Mutational analysis of a minibinder against a Streptomyces DNA-binding protein

The target is a sigma factor-like helix-turn-helix DNA-binding protein from Streptomyces.

Target sequence: MCWRQATPLDAPGENPIGEEDRQLLILLVSGLKDEAIARQLGWSVRTMRRRMSRLLESLGAANRFQAGVIAARSGWL

Starting binder sequence: SSSSEEFGGLSLEKIEKIMELWKKLFPAVEDIPEMGEEQIEEVVEKFIDELAEIMGIDPEHKKELKEELMEFLLSLKEELKKENS

Predicted complex (target, then binder):
């Protein structure tokens, strides 16, 4: 039994994930530290954290591991 | 799926390995309500050890990731037990 999603369909075609957000998602689920993620993207750590927070919110995820589960289930990875 | 070698320096092969590893995790997540803490710890250890092998993650960060994943799965177990009881 899967945990419930109260609102949207589980369809990859409706997510607002742009290419930069997809790159961030992949780095997030790779296990890299915040500083390493920021360095790889050429961002400050503060910018990376802000973008990460927005990405997590758009996915309905509380943390990187929930985001990874959601993305894998939806086929975004 | 536009750029494969531009994902923060991750090769396509690494990305595929990470994706396969994450696919292994979510079936275990569905069984969490029936798992004891020791079983959950085994899942965490195996997942993080494999991730660290793919990405070359150092031991201190590996420990942090294990703690974070363990907290996530225990919290999830508690929420799912409320729905299944």
């Amino acid at each position: 039994m899967c945990w419930r999603q109260a609102t949207p369909l589980d369809a990859p075609g409706e997510n607002p994930i742009g290419e930069e957000d997809r790159q961030l998602l992949i780095l997030l689920v790779s296990g890299l530290k915040d500083e390493a993620i920021a360095r790889q993207l050429g961002w400050s750590v503060r910018t990376m954290r802000r973008r990460m927070s927005r990405l997590l919110e758009s996915l309905g995820a509380a943390n990187r591991f929930q985001a990874g589960v959601i993305a894998a289930r939806s086929g975004w990875l | 799926s536009s750029s494969s070698e531009e994902f923060g320096g991750l090769s396509l092969e690494k990305i595929e390995k990470i994706m396969e590893l994450w696919k292994k995790l979510f079936p275990a997540v569905e069984d969490i309500p029936e798992m004891g803490e020791e079983q959950i710890e085994e899942v965490v250890e195996k997942f993080i050890d494999e991730l660290a092998e793919i990405m070359g993650i150092d031991p201190e960060h590996k420990k942090e990731l294990k703690e974070e994943l363990m907290e996530f799965l225990l919290s999830l177990k508690e929420e799912l037990k409320k729905e299944n009881s």

All structures and binding effects described here are computed, not measured.

1. The W22Y form of the binder is predicted to grip the target more tightly. In the binder's first helix, W22 hydrogen-bonds to the backbone of target V29 and lies against target V29, F65, G68, V69 and L77. Tyrosine keeps all of this except the L77 contact, while binder M19 gains target A72 and binder L25 gains target V69. The smaller ring may let the helix settle more snugly. This variant becomes the template.

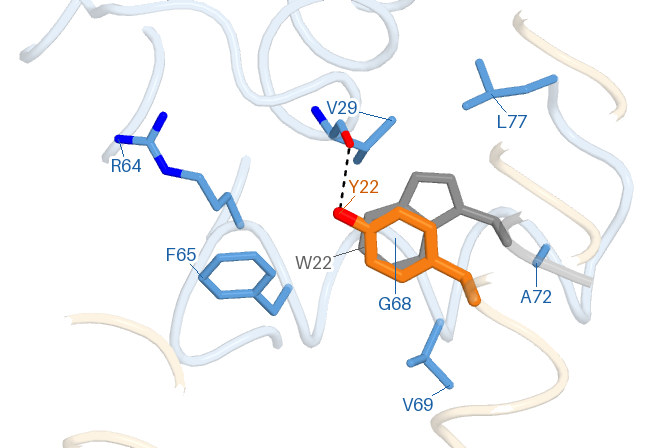
W22Y among target V29, F65, G68, V69 and L77, with the old side chain gray, the new one orange and the target's residues blue. In every panel, a dashed line is a polar contact in that particular model; some don't hold up in repeat predictions, and the text doesn't count them.

2. Here E68F and F72R are examined. Predicted binding is greatly diminished. In the template's third helix, E68 forms a salt bridge with target R64, and F72 rests on target N63 and Q66. The variant cannot be placed reliably on the target. Removing an acid and adding a base near R64 is plausibly unfavorable, but the two effects cannot be separated. The template stands.

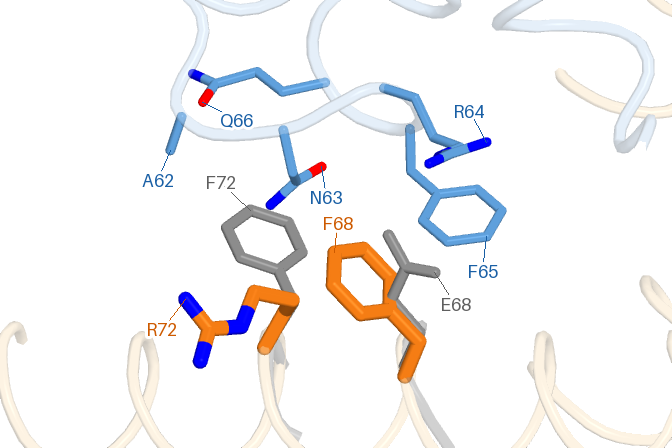
E68F and F72R, overlaid on the template's pose, near target N63, R64, F65 and Q66.

3. The L10N, L69K variant shows much weaker predicted binding and is set aside. Binder L10, in a loop, touches target I26, whereas asparagine makes no lasting contact. Binder L69, in the third helix, lies against target F65; lysine instead hydrogen-bonds to the backbone of target V29, and the binder docks differently. A charge probably suits the surroundings of the F65 ring poorly, though L69K is not tested alone.

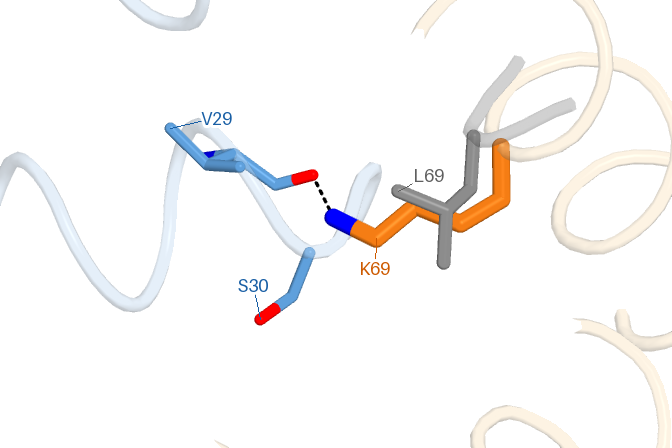
L69K near target V29 and S30, with the template overlaid on the variant's pose.

4. With I15S and L65F on the binder, predicted affinity falls far below the template's. Serine in the first helix still touches target I26, as isoleucine does. In the third helix, leucine fits against target G31 and F65, but the new phenylalanine meets target S30 instead. The pose shifts, and binder I18, L25 and F47 lose hydrophobic contacts. Crowding by the ring or lost bulk at position 15 could be responsible. Neither mutation is kept.

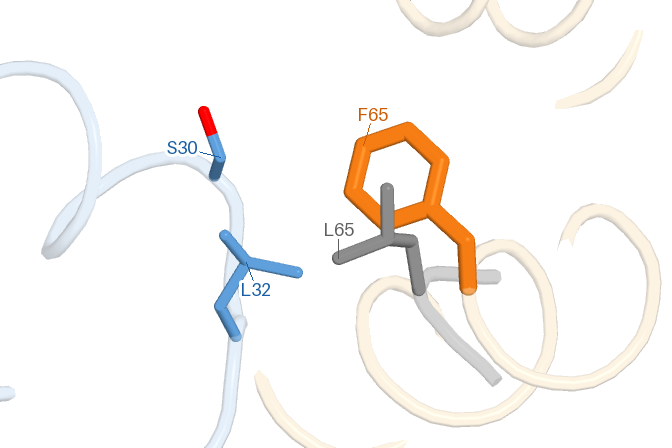
L65F near target S30 and L32, with the template overlaid on the variant's pose.

5. For M19N, predicted binding persists essentially unchanged. Methionine in the binder's first helix spans target A72 and L77. The shorter, polar asparagine reaches only L77, and binder I18 slips off target V29. These contacts seem to contribute little, and the template keeps M19.

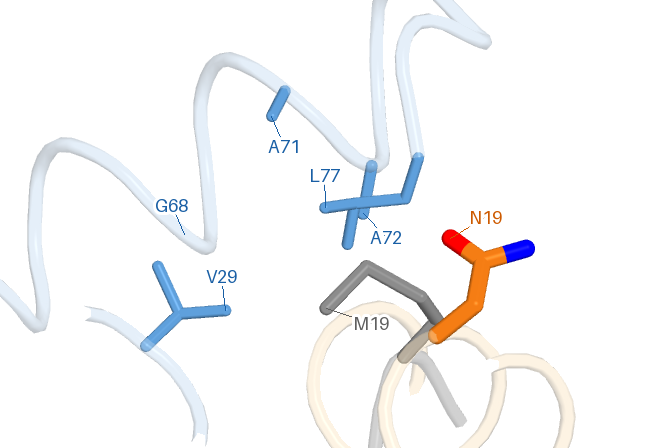
M19N beside target V29, A71, A72 and L77.

6. The Y22E, L25Q form is expected to grip the target far less tightly. Glutamate gives up the tyrosine's hydrogen bond and its packing on target V29, F65 and V69, touching only G68. Glutamine loses the leucine's hold on target V69, and binder F26 leaves target R73. Polar groups on this face of the first helix probably shed water without adequate compensation. The template is unchanged.

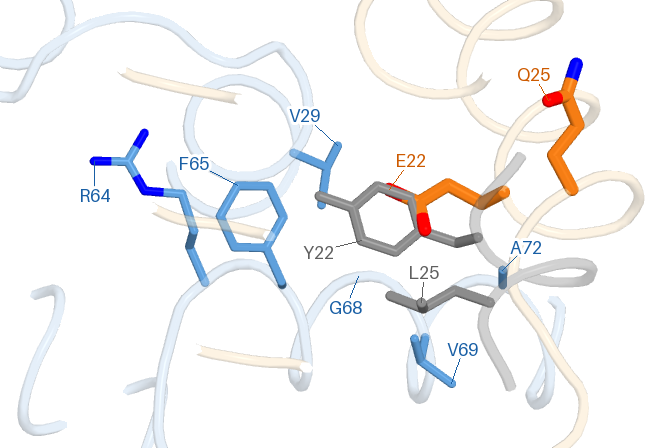
Y22E and L25Q facing target V29, F65, G68 and V69.

7. Here F7V and Y22I are examined. Predicted binding is about the same. Binder F7, in a loop, has no stable contact, while valine reaches target Q23. Isoleucine at position 22 keeps target V29 and V69 but loses F65, G68 and the hydrogen bond. Binder E68 also gains a backbone hydrogen bond with target N63. A nonpolar side chain may thus suffice at position 22, although gains elsewhere could mask a cost. Neither mutation is adopted.

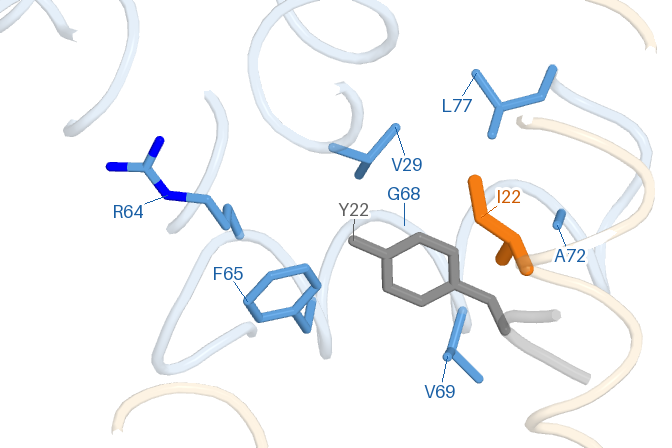
Y22I beside target V29, F65, G68 and V69.

8. The F47Y, H61F variant shows sharply reduced predicted binding. In the second helix, tyrosine touches target F65 just as phenylalanine does. In the third, H61 hydrogen-bonds to the backbone of target G31 and leans on K33; phenylalanine lies against G31, L32 and K33 but cannot form that bond. Binder L25 also loses target V69. The missing bond is a plausible cause, but a poorly accommodated hydroxyl at position 47 is not excluded. The template stands.

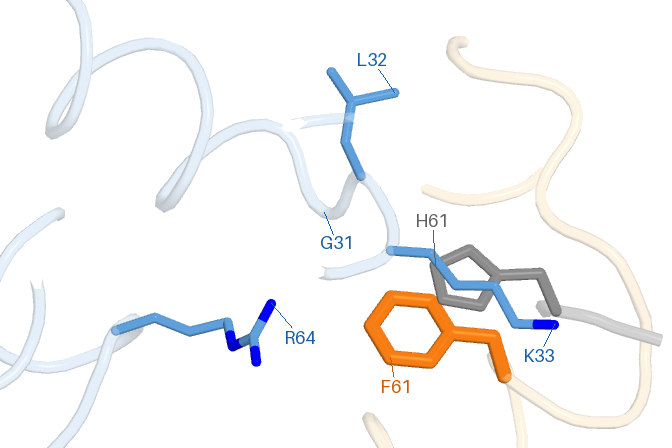
H61F beside target G31, L32 and K33.

9. With I18W and F26Q on the binder, predicted affinity drops steeply, and no dependable binding arrangement emerges. In the template's first helix, I18 sits against target V29 and S30, and F26 covers target V69 and R73. Tryptophan may be too large for the former site, and glutamine may leave the latter poorly covered. Both are discarded.

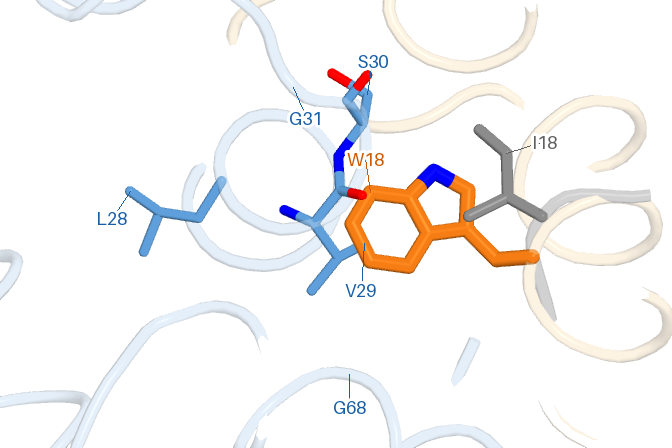
I18W, overlaid on the template's pose, near target L28, V29, S30 and G31.

10. For L10S with M55S, predicted binding holds roughly level. Serine at position 10 loses the leucine's contact with target I26. In the second helix, the methionine's packing on target S30 and L32 gives way to a hydrogen bond from serine to the S30 backbone, perhaps an even exchange. The template is retained. Tolerance of a polar residue at position 10 also points toward L69K as the likelier trouble in variant 3.

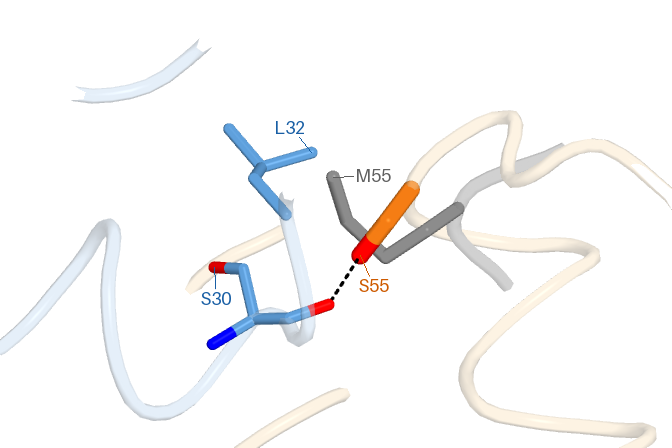
M55S beside target S30 and L32.

11. The Y22N form is predicted to grip the target much less tightly. Asparagine touches only target G68, forfeiting the hydrogen bond and the packing on target V29, F65 and V69. This single mutation isolates the importance of position 22. Since isoleucine also lacks the bond yet is tolerated in variant 7, lost hydrophobic bulk is the more likely explanation. Y22 stays.

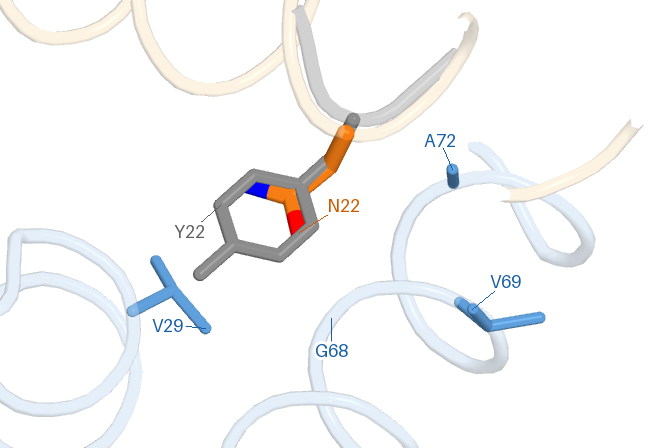
Y22N near target V29, G68, V69 and A72, with the template overlaid on the variant's pose.

12. Here Y22R and I57Y are examined. Modelled binding is severely diminished, and the position of the binder becomes uncertain. Arginine would bring a charge to the nonpolar patch that Y22 covers, in keeping with the poor results for glutamate and asparagine. Binder I57, in a loop, rests on target G31, where a larger tyrosine might add to the damage. Neither mutation is carried forward.

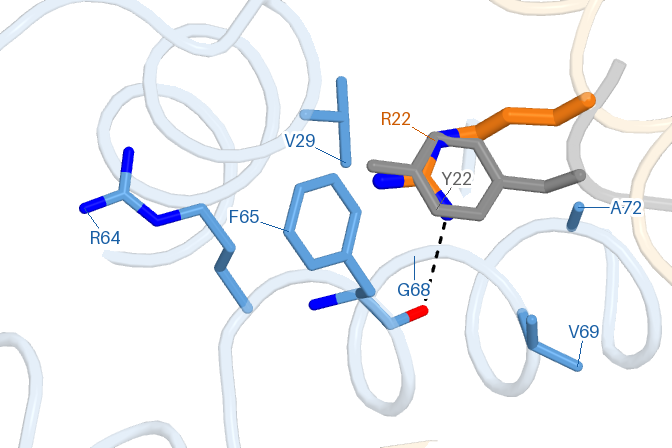
Y22R facing target V29, R64, F65, G68 and V69.

13. The M19K, G36S variant shows practically unchanged predicted binding. Lysine preserves the methionine's contacts with target A72 and L77, presumably through its hydrocarbon stem, although binder I18 loses target V29. Binder position 36, in a loop, has no persistent contact as either glycine or serine. Position 19 again appears permissive, and the template remains as it is.

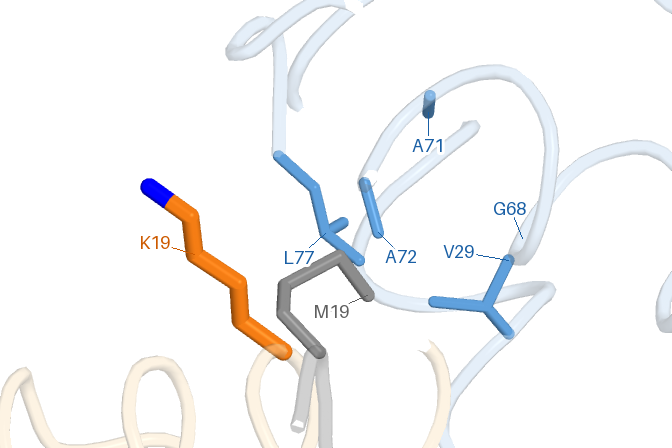
M19K beside target V29, A71, A72 and L77.

14. With F7I and F72W on the binder, predicted affinity rises above the template's. Isoleucine engages target Q23 and I26, which the template's F7 does not hold steadily. Tryptophan keeps the contacts of F72 with target N63 and Q66 and extends to target F65. Both appear to bury more surface, at separate parts of the site, so neither can take sole credit. This variant becomes the template.

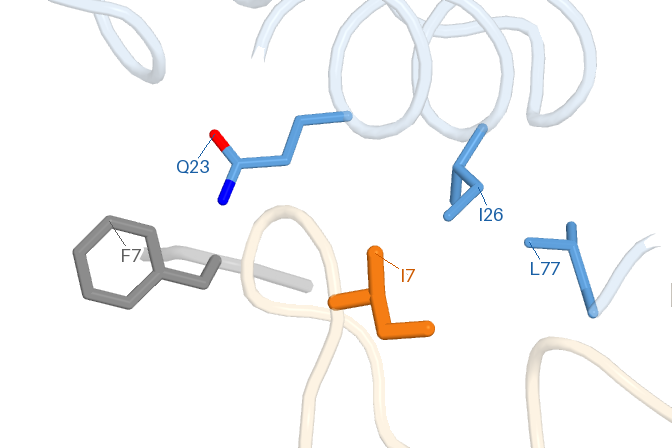
F7I near target Q23, I26 and L77, with the preceding template overlaid on the variant's pose.

15. For G8A with V29I, predicted binding improves. Binder G8 only grazes the target, whereas alanine nestles against target Q23, I26 and L27 and makes a backbone hydrogen bond with Q40. Its methyl group may both fill space and steady the loop. In the binder's first helix, V29 makes no consistent contact, but the longer isoleucine reaches target V69. Binder W72 also gains V69, while I7 releases target Q23. The pair, its contributions unresolved, enters the template.

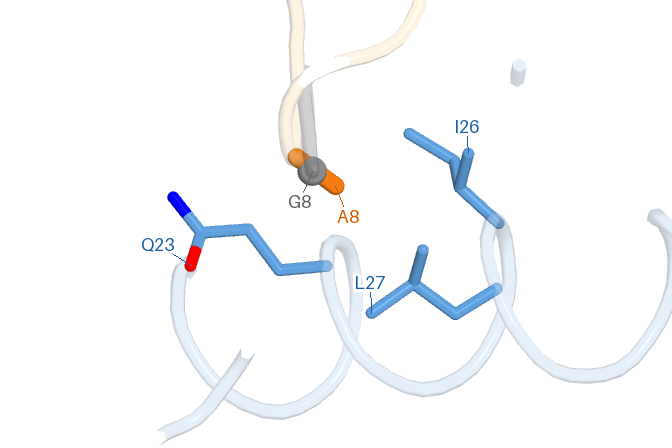
G8A beside target Q23, I26 and L27.

16. The M19K, K23L form is expected to grip the target about as tightly as the template. Binder M19 now touches target V29, A71, A72 and L77, of which lysine keeps A72 and L77. One helical turn along, K23 merely brushes target A72, while leucine lies against A72 and R73. Binder I18, F26 and I29 lose some packing, so gains and losses may cancel. The template is kept.

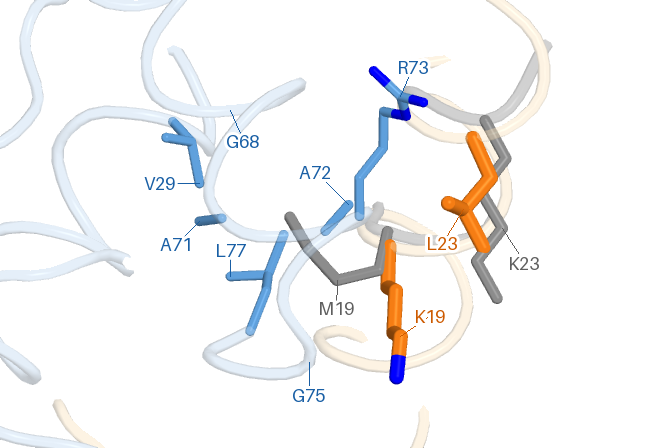
M19K and K23L near target V29, A71, A72, R73 and L77.

17. Here E16R and H61R are examined. Predicted binding is largely unaffected. Binder position 16, in the first helix, has no regular target contact before or after. Arginine at position 61 keeps the hydrogen bond to the backbone of target G31, adds one to L32, and still leans on K33. However, it brings positive charge close to target R64, and binder D58 loses its salt bridge with K33. These effects may offset each other, and neither mutation is adopted.

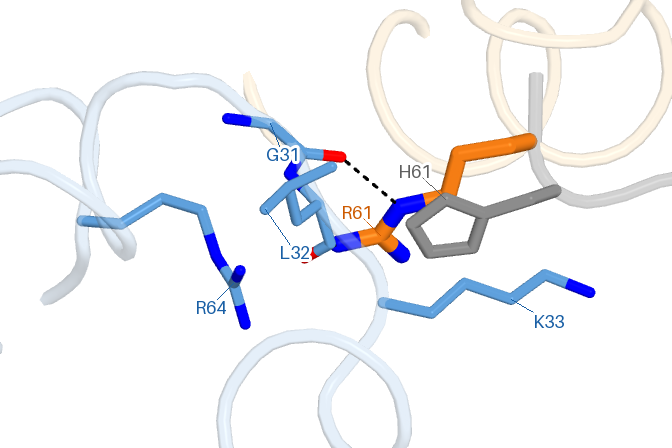
H61R beside target G31, L32, K33 and R64.

The best design is variant 15, which carries F7I, G8A, W22Y, V29I and F72W. It is predicted to bind far better than the starting binder, and its interface is modelled with confidence.

Final binder sequence: SSSSEEIAGLSLEKIEKIMELYKKLFPAIEDIPEMGEEQIEEVVEKFIDELAEIMGIDPEHKKELKEELMEWLLSLKEELKKENS

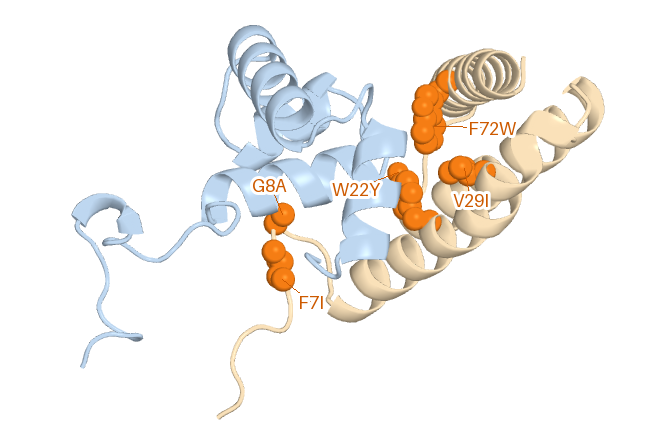
The final complex, with the target pale blue, the binder pale orange and the side chains that differ from the start as orange spheres.

The predictions favor a binder that covers the nonpolar patch formed by target V29, F65, G68 and V69. Binder position 22 is central and needs hydrophobic bulk: tyrosine does better than tryptophan, and isoleucine is tolerated alongside F7V. Around it, the favored design places L25, F26 and I29 on target V69, and F47, I48, L65, L69 and W72 on target F65. Near target Q23, I26 and L27, it uses aliphatic residues at binder positions 7 and 8.

At the polar edge, the predictions are consistent with keeping a hydrogen-bond donor at binder position 61 for the target G31 backbone, and acids at positions 58 and 68 facing target K33 and R64. Binder positions 10, 16, 19, 23, 36 and 55 accept the substitutions tried with little predicted change.

The clearest thing to avoid is a small polar or charged side chain at binder position 22. Polar replacements at positions 15, 25, 26, 69 and 72, and new or larger aromatic groups at 18, 47, 57, 61, 65 and 68, also occur in variants with much weaker predicted binding, though that evidence comes only from paired mutations.